Engineer: The target is Toxin, a protein from Microbacteriaceae.
Target sequence: MRTRWTDSADKHGIDHADTLHAIAHRRAFIAAYDPARVEGKPPADLFVGPTVDGTQMLEVLVHRYIPDAVEIFHVMELRSSTIERARKIIEQRRKEQE
Starting nanobody sequence: EVQLVESGGGLVQPGGSLRLSCAASGRISSYSTLGWYRQAPGKGRELVAGIIGGETYTGYADSVKGRFTISRDNAKNTLYLQMNSLRPEDTAVYYCAFQLPFDIGFLGLGNDYWGQGTLVTVSS

Computed backbone of the complex, before any changes:
């Protein structure tokens, strides 16, 4: 897997190791959490997961590229607004899958 | 429950073309990630083509780029792989797969549903 970090991914000072840990040990994943804002890019996917030491939960937004590349563009401590939005999306998608 | 069934494999000469189909028996979300994988005998399974975010992004492995085209027909609930300019190294069992557009807990990033596979043999 190839990983690319945008400047915006570093804005909140989250260690890259913690971000990668949060992706690898995620507690939640939502594909197409946000639509693509730039033509030619895939939609943004959300990962929610812990830091290496487990003391914080992170929200991570990425673009996934076939077959094996990931662009990380947003990382910060998990916000309650993100939890609320993620919960609504999951609920809606469960109903659609039923 | 979604079931996936591949078809369209066969024996073809180098330079030939085949179109693989993957029919789904249940609803596939517009947010699902869809893919074609292949596995040659004694080798690992590799992703060769995928659709992310419905149809907003398609991507290909370098080994097939320019020769293979992935597409989806929502009316027929079917995923396609058009394979042109086939080479002997394209010989493999081809699988369609899709990933649910969300998970909770410790589920992996892997695909949630797989087809049974269809054999493609490219030989003189």
């Amino acid at each position: 897997m190839r990983t690319r970090w945008t400047d915006s991914a570093d804005k909140h000072g989250i260690d890259h190791a913690d971000t990668l840990h949060a992706i690898a040990h995620r507690r939640a994943f939502i594909a197409a959490y946000d639509p693509a804002r730039v033509e030619g890019k895939p939609p943004a996917d959300l990962f929610v997961g812990p830091t290496v030491d487990g003391t914080q939960m992170l929200e991570v937004l990425v673009h996934r590229y076939i077959p094996d590349a990931v662009e990380i563009f947003h990382v910060m401590e998990l916000r309650s607004s993100t939890i609320e939005r993620a919960r609504k999306i999951i609920e809606q998608r469960r109903k659609e899958q039923e | 429950e979604v079931q996936l069934v591949e078809s369209g494999g066969g024996l073809v000469q180098p330079g030939g073309s085949l179109r693989l189909s993957c029919a789904a028996s249940g609803r596939i979300s517009s947010y699902s990630t869809l893919g074609w994988y292949r596995q040659a005998p004694g080798k690992g399974r590799e992703l060769v083509a995928g659709i992310i975010g419905g149809e907003t992004y398609t991507g290909y492995a370098d080994s097939v780029k320019g020769r293979f085209t992935i597409s989806r027909d929502n009316a027929k609930n079917t995923l396609y792989l058009q394979m042109n300019s086939l080479r002997p190294e394209d010989t493999a069992v081809y699988y369609c797969a899709f990933q649910l557009p969300f998970d909770i807990g410790f589920l992996g990033l892997g695909n949630d549903y797989w087809g049974q596979g269809t054999l493609v043999t490219v030989s003189s």
Every binding effect discussed here is a prediction, computed from modelled structures that are themselves not measured.

Engineer: Residues are counted sequentially along each chain. Would T33E/Y57L, one mutation in CDR1 and one in CDR2, likely compromise the hold of the binder on the target?

Analyst: Yes, the predicted hold weakens, so the template stays as it is. In the template, binder Thr33 hydrogen-bonds to target Arg64, and binder Tyr57 packs against target Pro42, Tyr65 and Ile66. The mutant's model settles on no trustworthy arrangement, so its new contacts can't be read. Leucine lacks tyrosine's ring and hydroxyl, which may cost some of that packing, but the two mutations aren't separated.

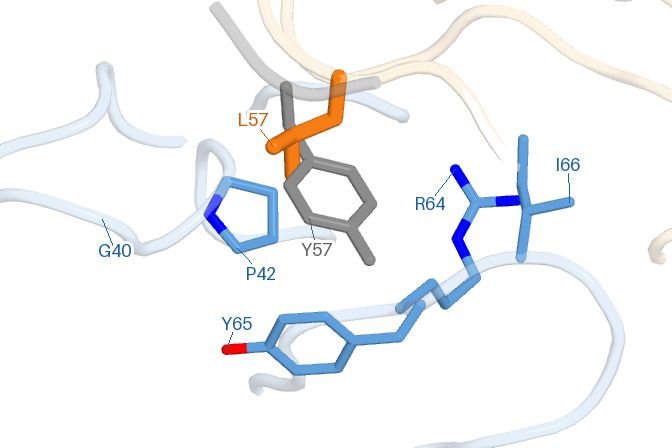
Close-up of Y57L, with the old side chain in gray, the new one in orange and target residues Gly40, Pro42, Arg64, Tyr65 and Ile66 in blue. Here and below, any dashes link polar atoms that lie close in one sampled model; only those that persist from model to model count as bonds in the text.

Engineer: Suppose Y57R/D103G were introduced into the binder, the second mutation lying in CDR3. What would happen to its binding?

Analyst: It would probably weaken, and the template is kept. Binder Asp103 forms a salt bridge with target Arg26, and packs on target Phe29 while sharing a backbone-to-backbone hydrogen bond with it. Tyr57 has the packing already described. Glycine has no side chain to replace what Asp103 offers, which may be part of the loss. The mutant's pose is too uncertain to show what Arg57 does.

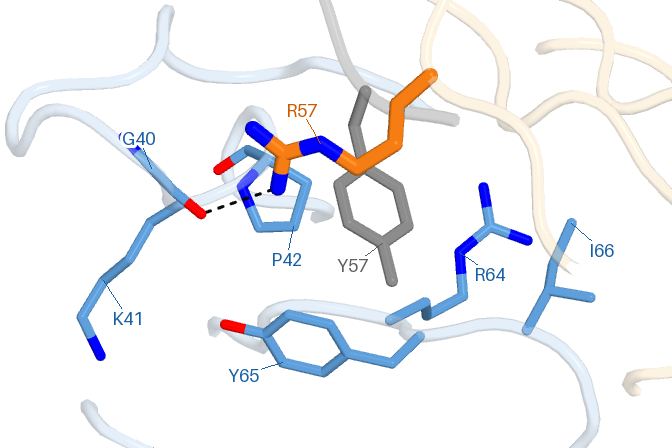
Close-up of Y57R, with target residues Gly40, Lys41, Pro42, Arg64, Tyr65 and Ile66.

Engineer: Classify the D103Y variant, a single mutation in CDR3, as affinity-enhancing, affinity-reducing or neutral toward the target.

Analyst: Neutral, by prediction, so the template doesn't change. The salt bridge to target Arg26 goes, but Tyr103 packs on Arg26 and Phe29 and keeps the backbone hydrogen bond with Phe29. Elsewhere, binder Tyr57 loses its packing on target Ile66, and the backbone of binder Leu107 loses a hydrogen bond to Arg26. The aromatic packing may roughly repay the lost charge pair.

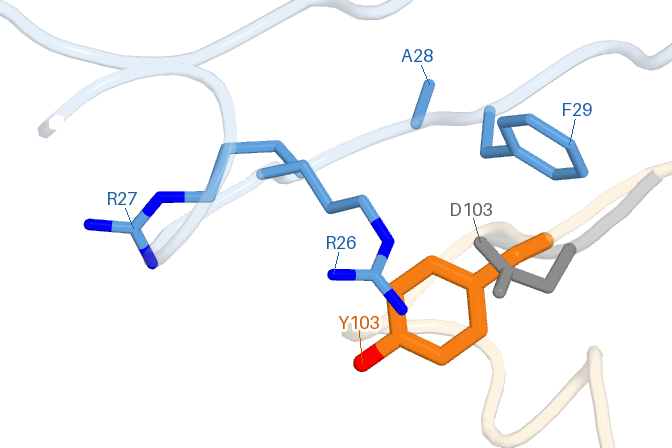
Close-up of D103Y, with target residues Arg26, Arg27, Ala28 and Phe29.

Engineer: Is the E55N/F102I mutant, changed in CDR2 and CDR3, a stronger binder than the template?

Analyst: Yes, it is predicted to be stronger, and it becomes the new template. Phe102 packs on target Ile90, Arg93 and Arg94; Ile102 packs on Ile30 and Ile90 instead. Binder Pro101 gives up its packing on Arg93 and a backbone hydrogen bond to it. Position 55 has no steady contact before or after. A greasy isoleucine probably suits the two target isoleucines, though the pair was tested only together.

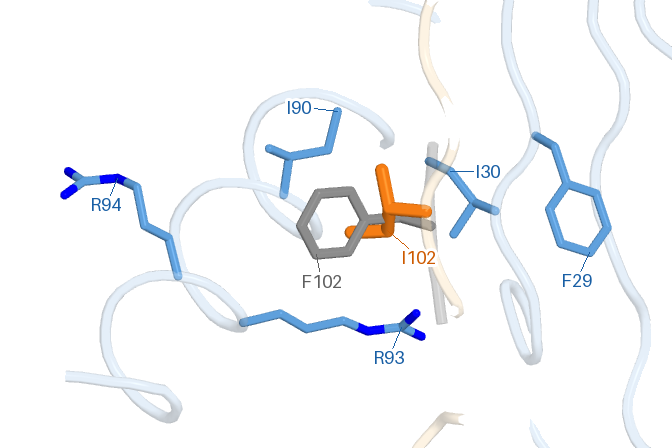
Close-up of F102I, with target residues Phe29, Ile30, Ile90, Arg93 and Arg94.

Engineer: With Asn55 and Ile102 now in the template, could you say whether D103Y is a favourable change for binding the target?

Analyst: Yes, favourable by prediction, and it is carried forward. Asp103 again gives up its salt bridge with target Arg26. This time Tyr103 packs along Arg26, Arg27, Ala28 and Phe29, still with the backbone hydrogen bond to Phe29. That is a longer stretch of the target than the same mutation covered in the starting design. The broader aromatic contact may be why it now helps, which suggests that its value depends on its surroundings.

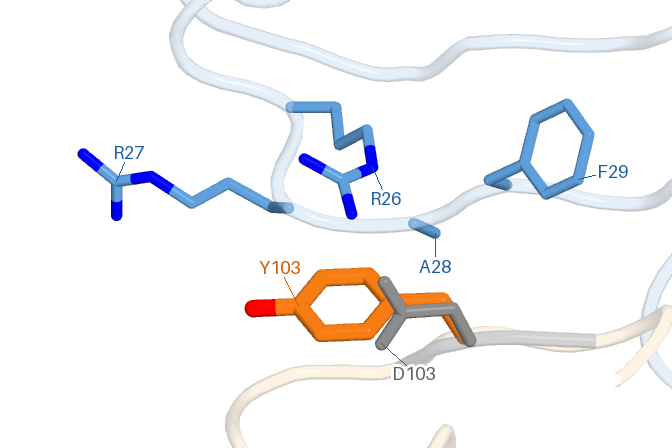
Close-up of D103Y in the updated template, with target residues Arg26, Arg27, Ala28 and Phe29.

Engineer: Would I52D/G53A/Y57W, three mutations in CDR2, likely compromise the hold of the binder on the target?

Analyst: Yes, the predicted loss is large, and the template stands. Binder Ile52 packs on target Pro43, Arg64 and Ile66. Gly53 only grazes Pro43. Tyr57 packs on Pro42, Tyr65 and Ile66, and here also hydrogen-bonds to the backbone of Ile66. No reliable pose comes out for the mutant. Aspartate puts a charge where isoleucine met largely greasy neighbours, a plausible contributor, but the share of each mutation is unknown.

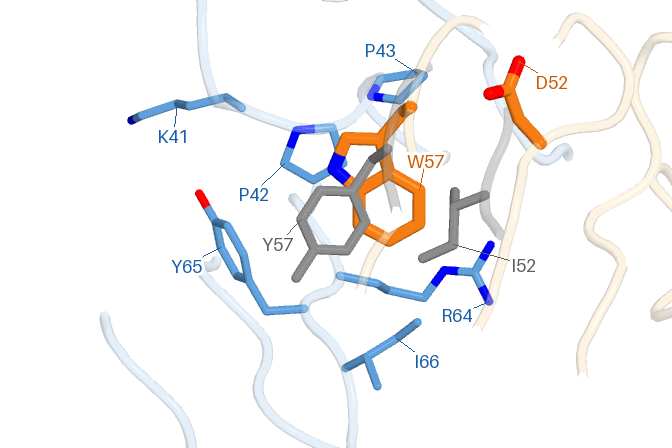
Close-up of Y57W and I52D, with target residues Lys41, Pro42, Pro43, Arg64, Tyr65 and Ile66.

Engineer: Suppose S30R/L100S/D112I were introduced into the binder, the first in CDR1 and the others in CDR3. What would happen to its binding?

Analyst: It would likely improve, and all three mutations join the template. Ser30 has no steady contact, whereas Arg30 forms a salt bridge with target Glu96. Position 100 just brushes target Phe29 both before and after, and position 112 touches nothing steadily in either case. Binder Gln99 loses a hydrogen bond to target Arg64. The new pairing of opposite charges is the likeliest source of the gain, but no variant isolates it.

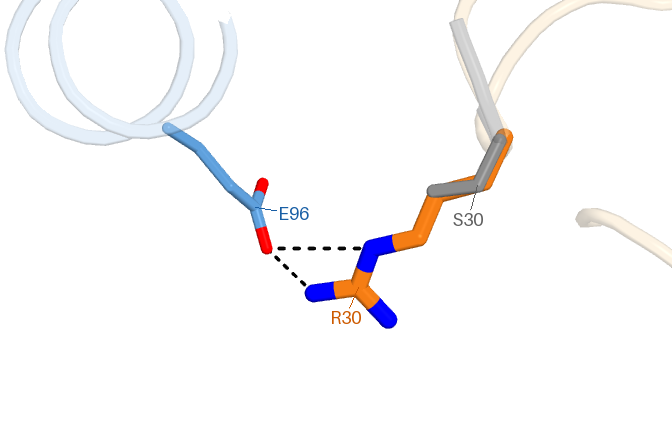
Close-up of S30R, with target residue Glu96.

Engineer: Classify the R30F/G50E variant, mutated in CDR1 and CDR2, as affinity-enhancing, affinity-reducing or neutral toward the target.

Analyst: Affinity-reducing, and by a wide predicted margin, so the template is retained. Arg30 holds its salt bridge with target Glu96, and Gly50 sits lightly against target Ile66. Phenylalanine has no charge with which to pair with Glu96, which may explain part of the drop. The mutant lacks a dependable pose, so the effect of Glu50 can't be separated out.

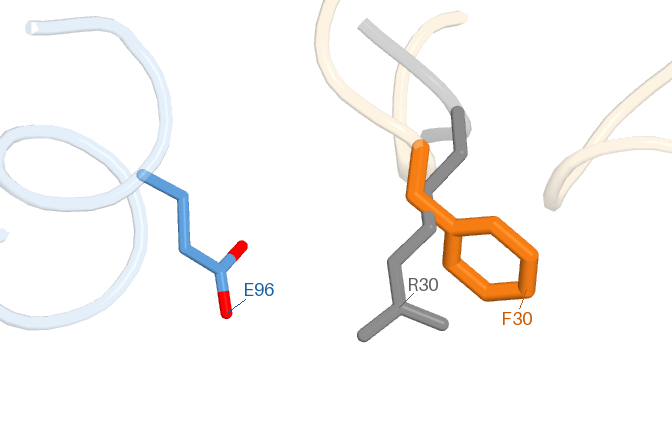
Close-up of R30F, with target residue Glu96.

Engineer: Is the G105E mutant, a single mutation in CDR3, a stronger binder than the template?

Analyst: Yes, stronger by prediction, and it becomes the template. Gly105 offers only a backbone-to-backbone hydrogen bond with target Arg27. Glu105 keeps that bond, packs on Arg27 and forms a salt bridge with it. Binder Ile104 also gains packing on target Ile90. Since this mutation stands alone, the gain belongs to it, and the negative charge facing a positive one is the probable reason.

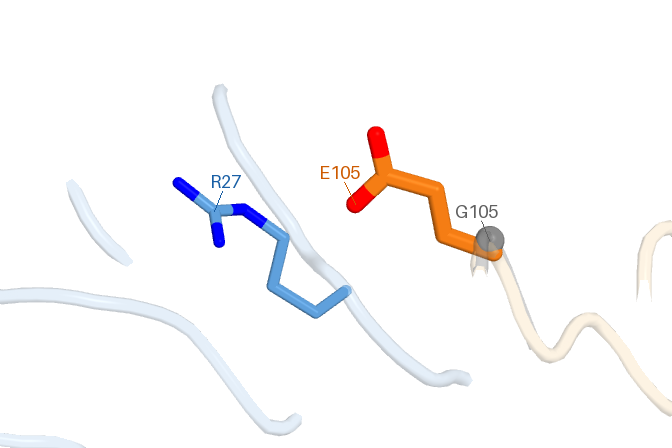
Close-up of G105E, with target residue Arg27.

Engineer: Could you say whether G53N/Y57F/Y103P, two mutations in CDR2 and one in CDR3, is a favourable change for binding the target?

Analyst: No, it is strongly unfavourable by prediction, and the template remains. Tyr103 packs on target Arg26, Arg27 and Ala28, with a backbone hydrogen bond to Phe29. Tyr57 covers Pro42, Tyr65 and Ile66, and Gly53 lies lightly against Pro43. The modelled mutant has no convincing placement. Proline has no aromatic ring to cover the ground Tyr103 does, a possible factor, but three changes at once leave the blame shared.

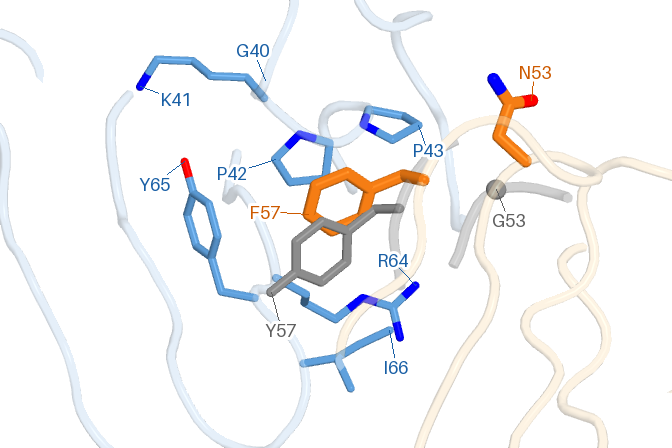
Close-up of Y57F and G53N, with target residues Gly40, Lys41, Pro42, Pro43, Arg64, Tyr65 and Ile66.

Engineer: Would G50N, alone in CDR2, likely compromise the hold of the binder on the target?

Analyst: Yes, severely according to the prediction, so Gly50 stays. Asn50 actually gains contacts: it packs on target Ile66 and Pro67 and hydrogen-bonds to the backbone of Pro67. Its neighbours pay, though. Binder Leu47 loses its packing on Ile66, and binder Ile52 loses Pro43 and Arg64. The larger side chain probably crowds out better-placed greasy ones. New contacts don't guarantee a better interface.

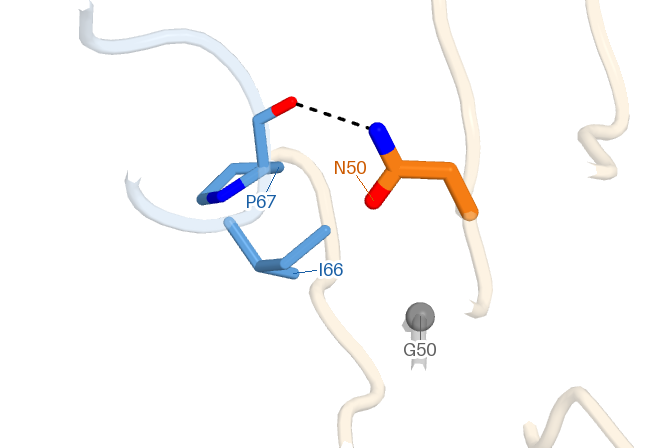
Close-up of G50N, with target residues Ile66 and Pro67.

Engineer: Suppose T33R/L107E were introduced into the binder, in CDR1 and CDR3. What would happen to its binding?

Analyst: It would probably weaken, and the template is unchanged. Thr33 hydrogen-bonds to target Arg64. Arg33 instead packs on Arg64, hydrogen-bonds to its backbone and forms a salt bridge with target Asp45. Glu107 adds a salt bridge with target Arg94, and binder Gln99 regains its hydrogen bond to Arg64. Against this, Ile52 loses its packing on Arg64 and Ile66. Placing one arginine beside another may be costly, though the pair isn't separated.

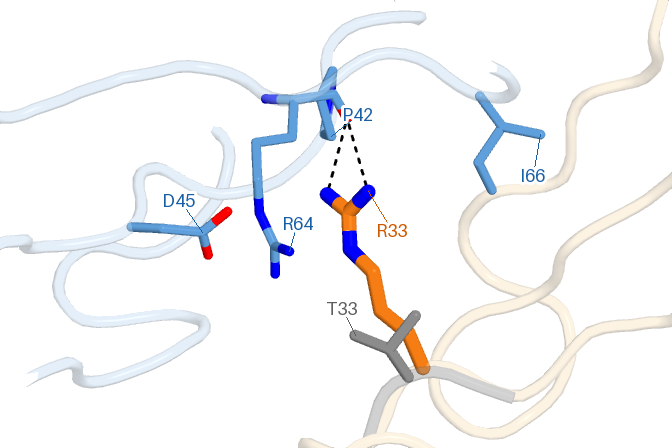
Close-up of T33R, with target residues Pro42, Asp45, Arg64 and Ile66.

Engineer: Classify the T33R/G54I/L107E variant, which adds a CDR2 mutation to that pair, as affinity-enhancing, affinity-reducing or neutral toward the target.

Analyst: Affinity-reducing, with a large predicted drop, and the template holds. Arg33 again crowds target Arg64, but without the salt bridge to Asp45. Ile52 again loses Arg64 and Ile66. Glu107 still pairs with Arg94, binder Tyr31 gains a hydrogen bond to Glu96, and Tyr103 gains packing on Phe29. Compared with the previous mutant, G54I appears to add harm, yet residue 54 has no steady contact either way, so the contacts don't say why.

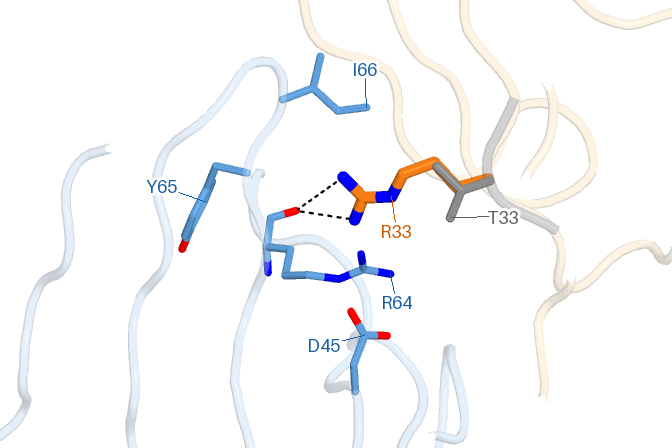
Close-up of T33R in the triple mutant, with target residues Asp45, Arg64, Tyr65 and Ile66.

Engineer: Is the F106G/N111Y mutant, with both changes in CDR3, a stronger binder than the template?

Analyst: No, the two are predicted to be about equivalent, so nothing is carried forward. Position 106 has no steady contact before or after. Asn111 has none either, while Tyr111 packs on target Arg26, Phe29 and Phe47. Gln99 gains packing on Phe29 and a hydrogen bond to Arg64, but Ile104 loses its packing on Ile90. The gains and the loss may roughly cancel.

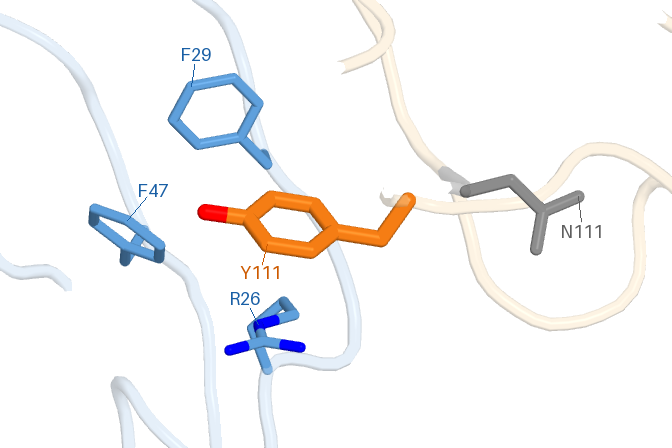
Close-up of N111Y, with the old binder laid onto the new pose and target residues Arg26, Phe29 and Phe47.

Engineer: Could you say whether N111Y on its own is a favourable change for binding the target?

Analyst: Neutral, neither favourable nor harmful by prediction, and the template is kept. Without F106G beside it, Tyr111 makes no steady contact with the target, just like Asn111. A side chain that stays clear of the target would be expected to matter little.

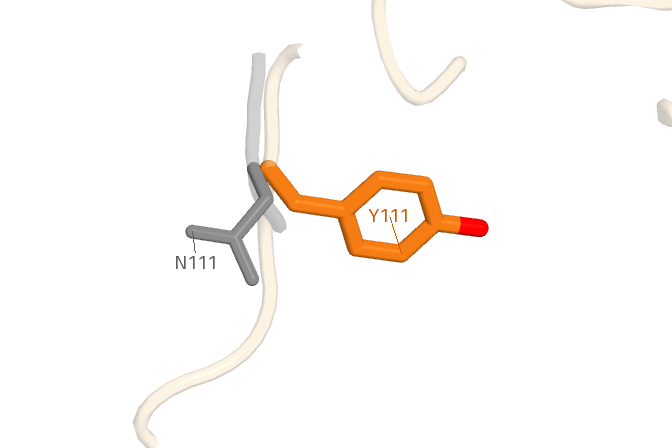
Close-up of N111Y, with no target residue close enough to be drawn.

Engineer: Would I52V/Y103W, in CDR2 and CDR3, likely compromise the hold of the binder on the target?

Analyst: Yes, the hold is predicted to weaken, and the template stays. Trp103 keeps every contact of Tyr103: packing on target Arg26, Arg27 and Ala28, plus the backbone hydrogen bond with Phe29. Val52 keeps only Ile66, losing Pro43 and Arg64, and Tyr57 no longer packs on Ile66. Valine is smaller than isoleucine and may simply reach less, but tryptophan's part remains untested.

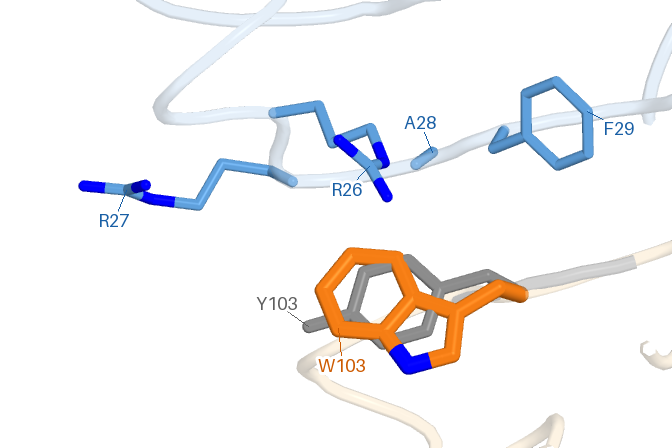
Close-up of Y103W, with target residues Arg26, Arg27, Ala28 and Phe29.

Engineer: Suppose G50Y/Q99E/I104E were introduced into the binder, one in CDR2 and two in CDR3. What would happen to its binding?

Analyst: It would probably weaken a great deal, leaving the template in place. Ile104 packs on target Ile90, Gly50 lies lightly against Ile66, and Gln99 barely reaches Phe29 and Arg64. The mutant gives no pose worth interpreting. A charged glutamate is a poor match for Ile90, which may contribute, as may the bulk at position 50.

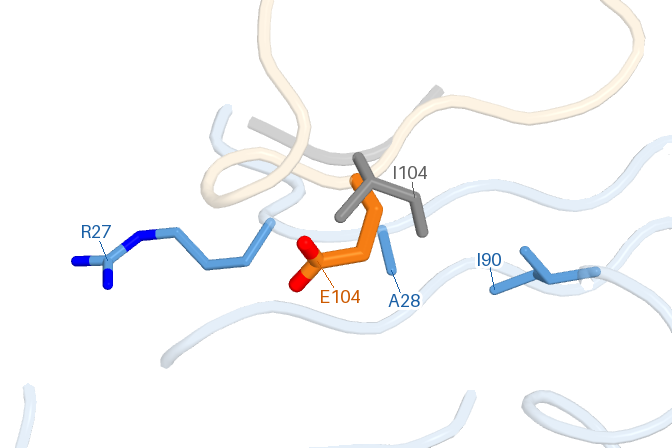
Close-up of I104E, with target residues Arg27, Ala28 and Ile90.

Engineer: Classify the Y31T/I52A/Y103H variant, with one mutation in each CDR, as affinity-enhancing, affinity-reducing or neutral toward the target.

Analyst: Affinity-reducing, again by a large predicted margin, so the template survives. Tyr31 packs on target Ala32 and Arg93, Ile52 on Pro43, Arg64 and Ile66, and Tyr103 on Arg26, Arg27 and Ala28. All three side chains become smaller, which probably strips away packing, but the model is too unsure to show which loss matters most.

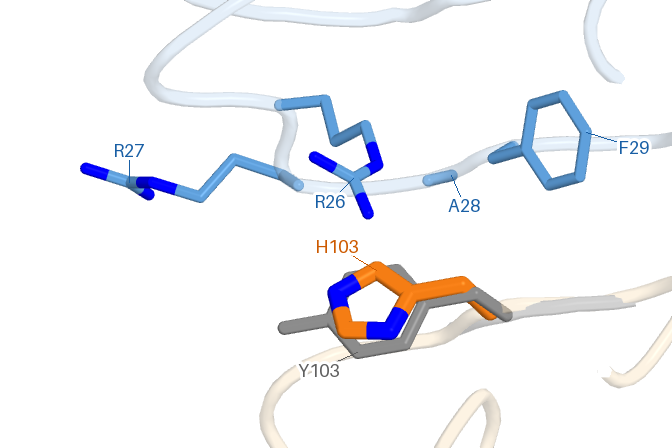
Close-up of Y103H, with target residues Arg26, Arg27, Ala28 and Phe29.

Engineer: Which design is best overall?

Analyst: The template as it stood after G105E. It carries S30R, E55N, L100S, F102I, D103Y, G105E and D112I, and is predicted to bind far better than the starting nanobody.
Best design sequence: EVQLVESGGGLVQPGGSLRLSCAASGRISRYSTLGWYRQAPGKGRELVAGIIGGNTYTGYADSVKGRFTISRDNAKNTLYLQMNSLRPEDTAVYYCAFQSPIYIEFLGLGNIYWGQGTLVTVSS

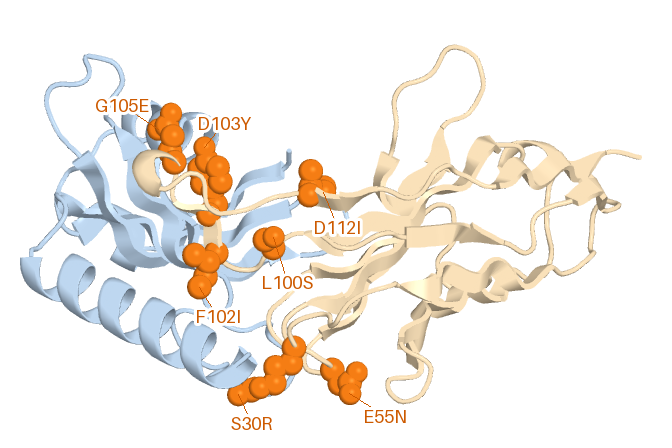
The whole final complex, with the target in pale blue, the binder in pale orange and the side chains that differ from the start as orange spheres.

Engineer: What does this target want from a binder?

Analyst: The predictions favor three things. First, greasy and aromatic side chains in CDR2 against target Pro42, Pro43, Tyr65 and Ile66: keep Ile52 and Tyr57. Every replacement tried at either position sat in a losing mutant, though always alongside other changes.

Second, a CDR3 that lies along target residues 26 to 31. Tyr103 suits Arg26, Arg27 and Ala28, but it helped only once Asn55 and Ile102 were present. Isoleucines at 102 and 104 suit target Ile90.

Third, opposite charges where they can meet. Glu105 facing Arg27 is the clearest case, since it was tested alone. Arg30 facing Glu96 is likely useful, but it arrived with two other mutations.

Avoid bulk at Gly50: asparagine alone was predicted to be very harmful, and glutamate and tyrosine appeared only in losing mutants. Keep Thr33 near Arg64, since both arginine and glutamate there came in weaker combinations. Position 111 looks tolerant, so it offers little to gain. Above all, judge a mutation by what its neighbours lose as well as by what it touches.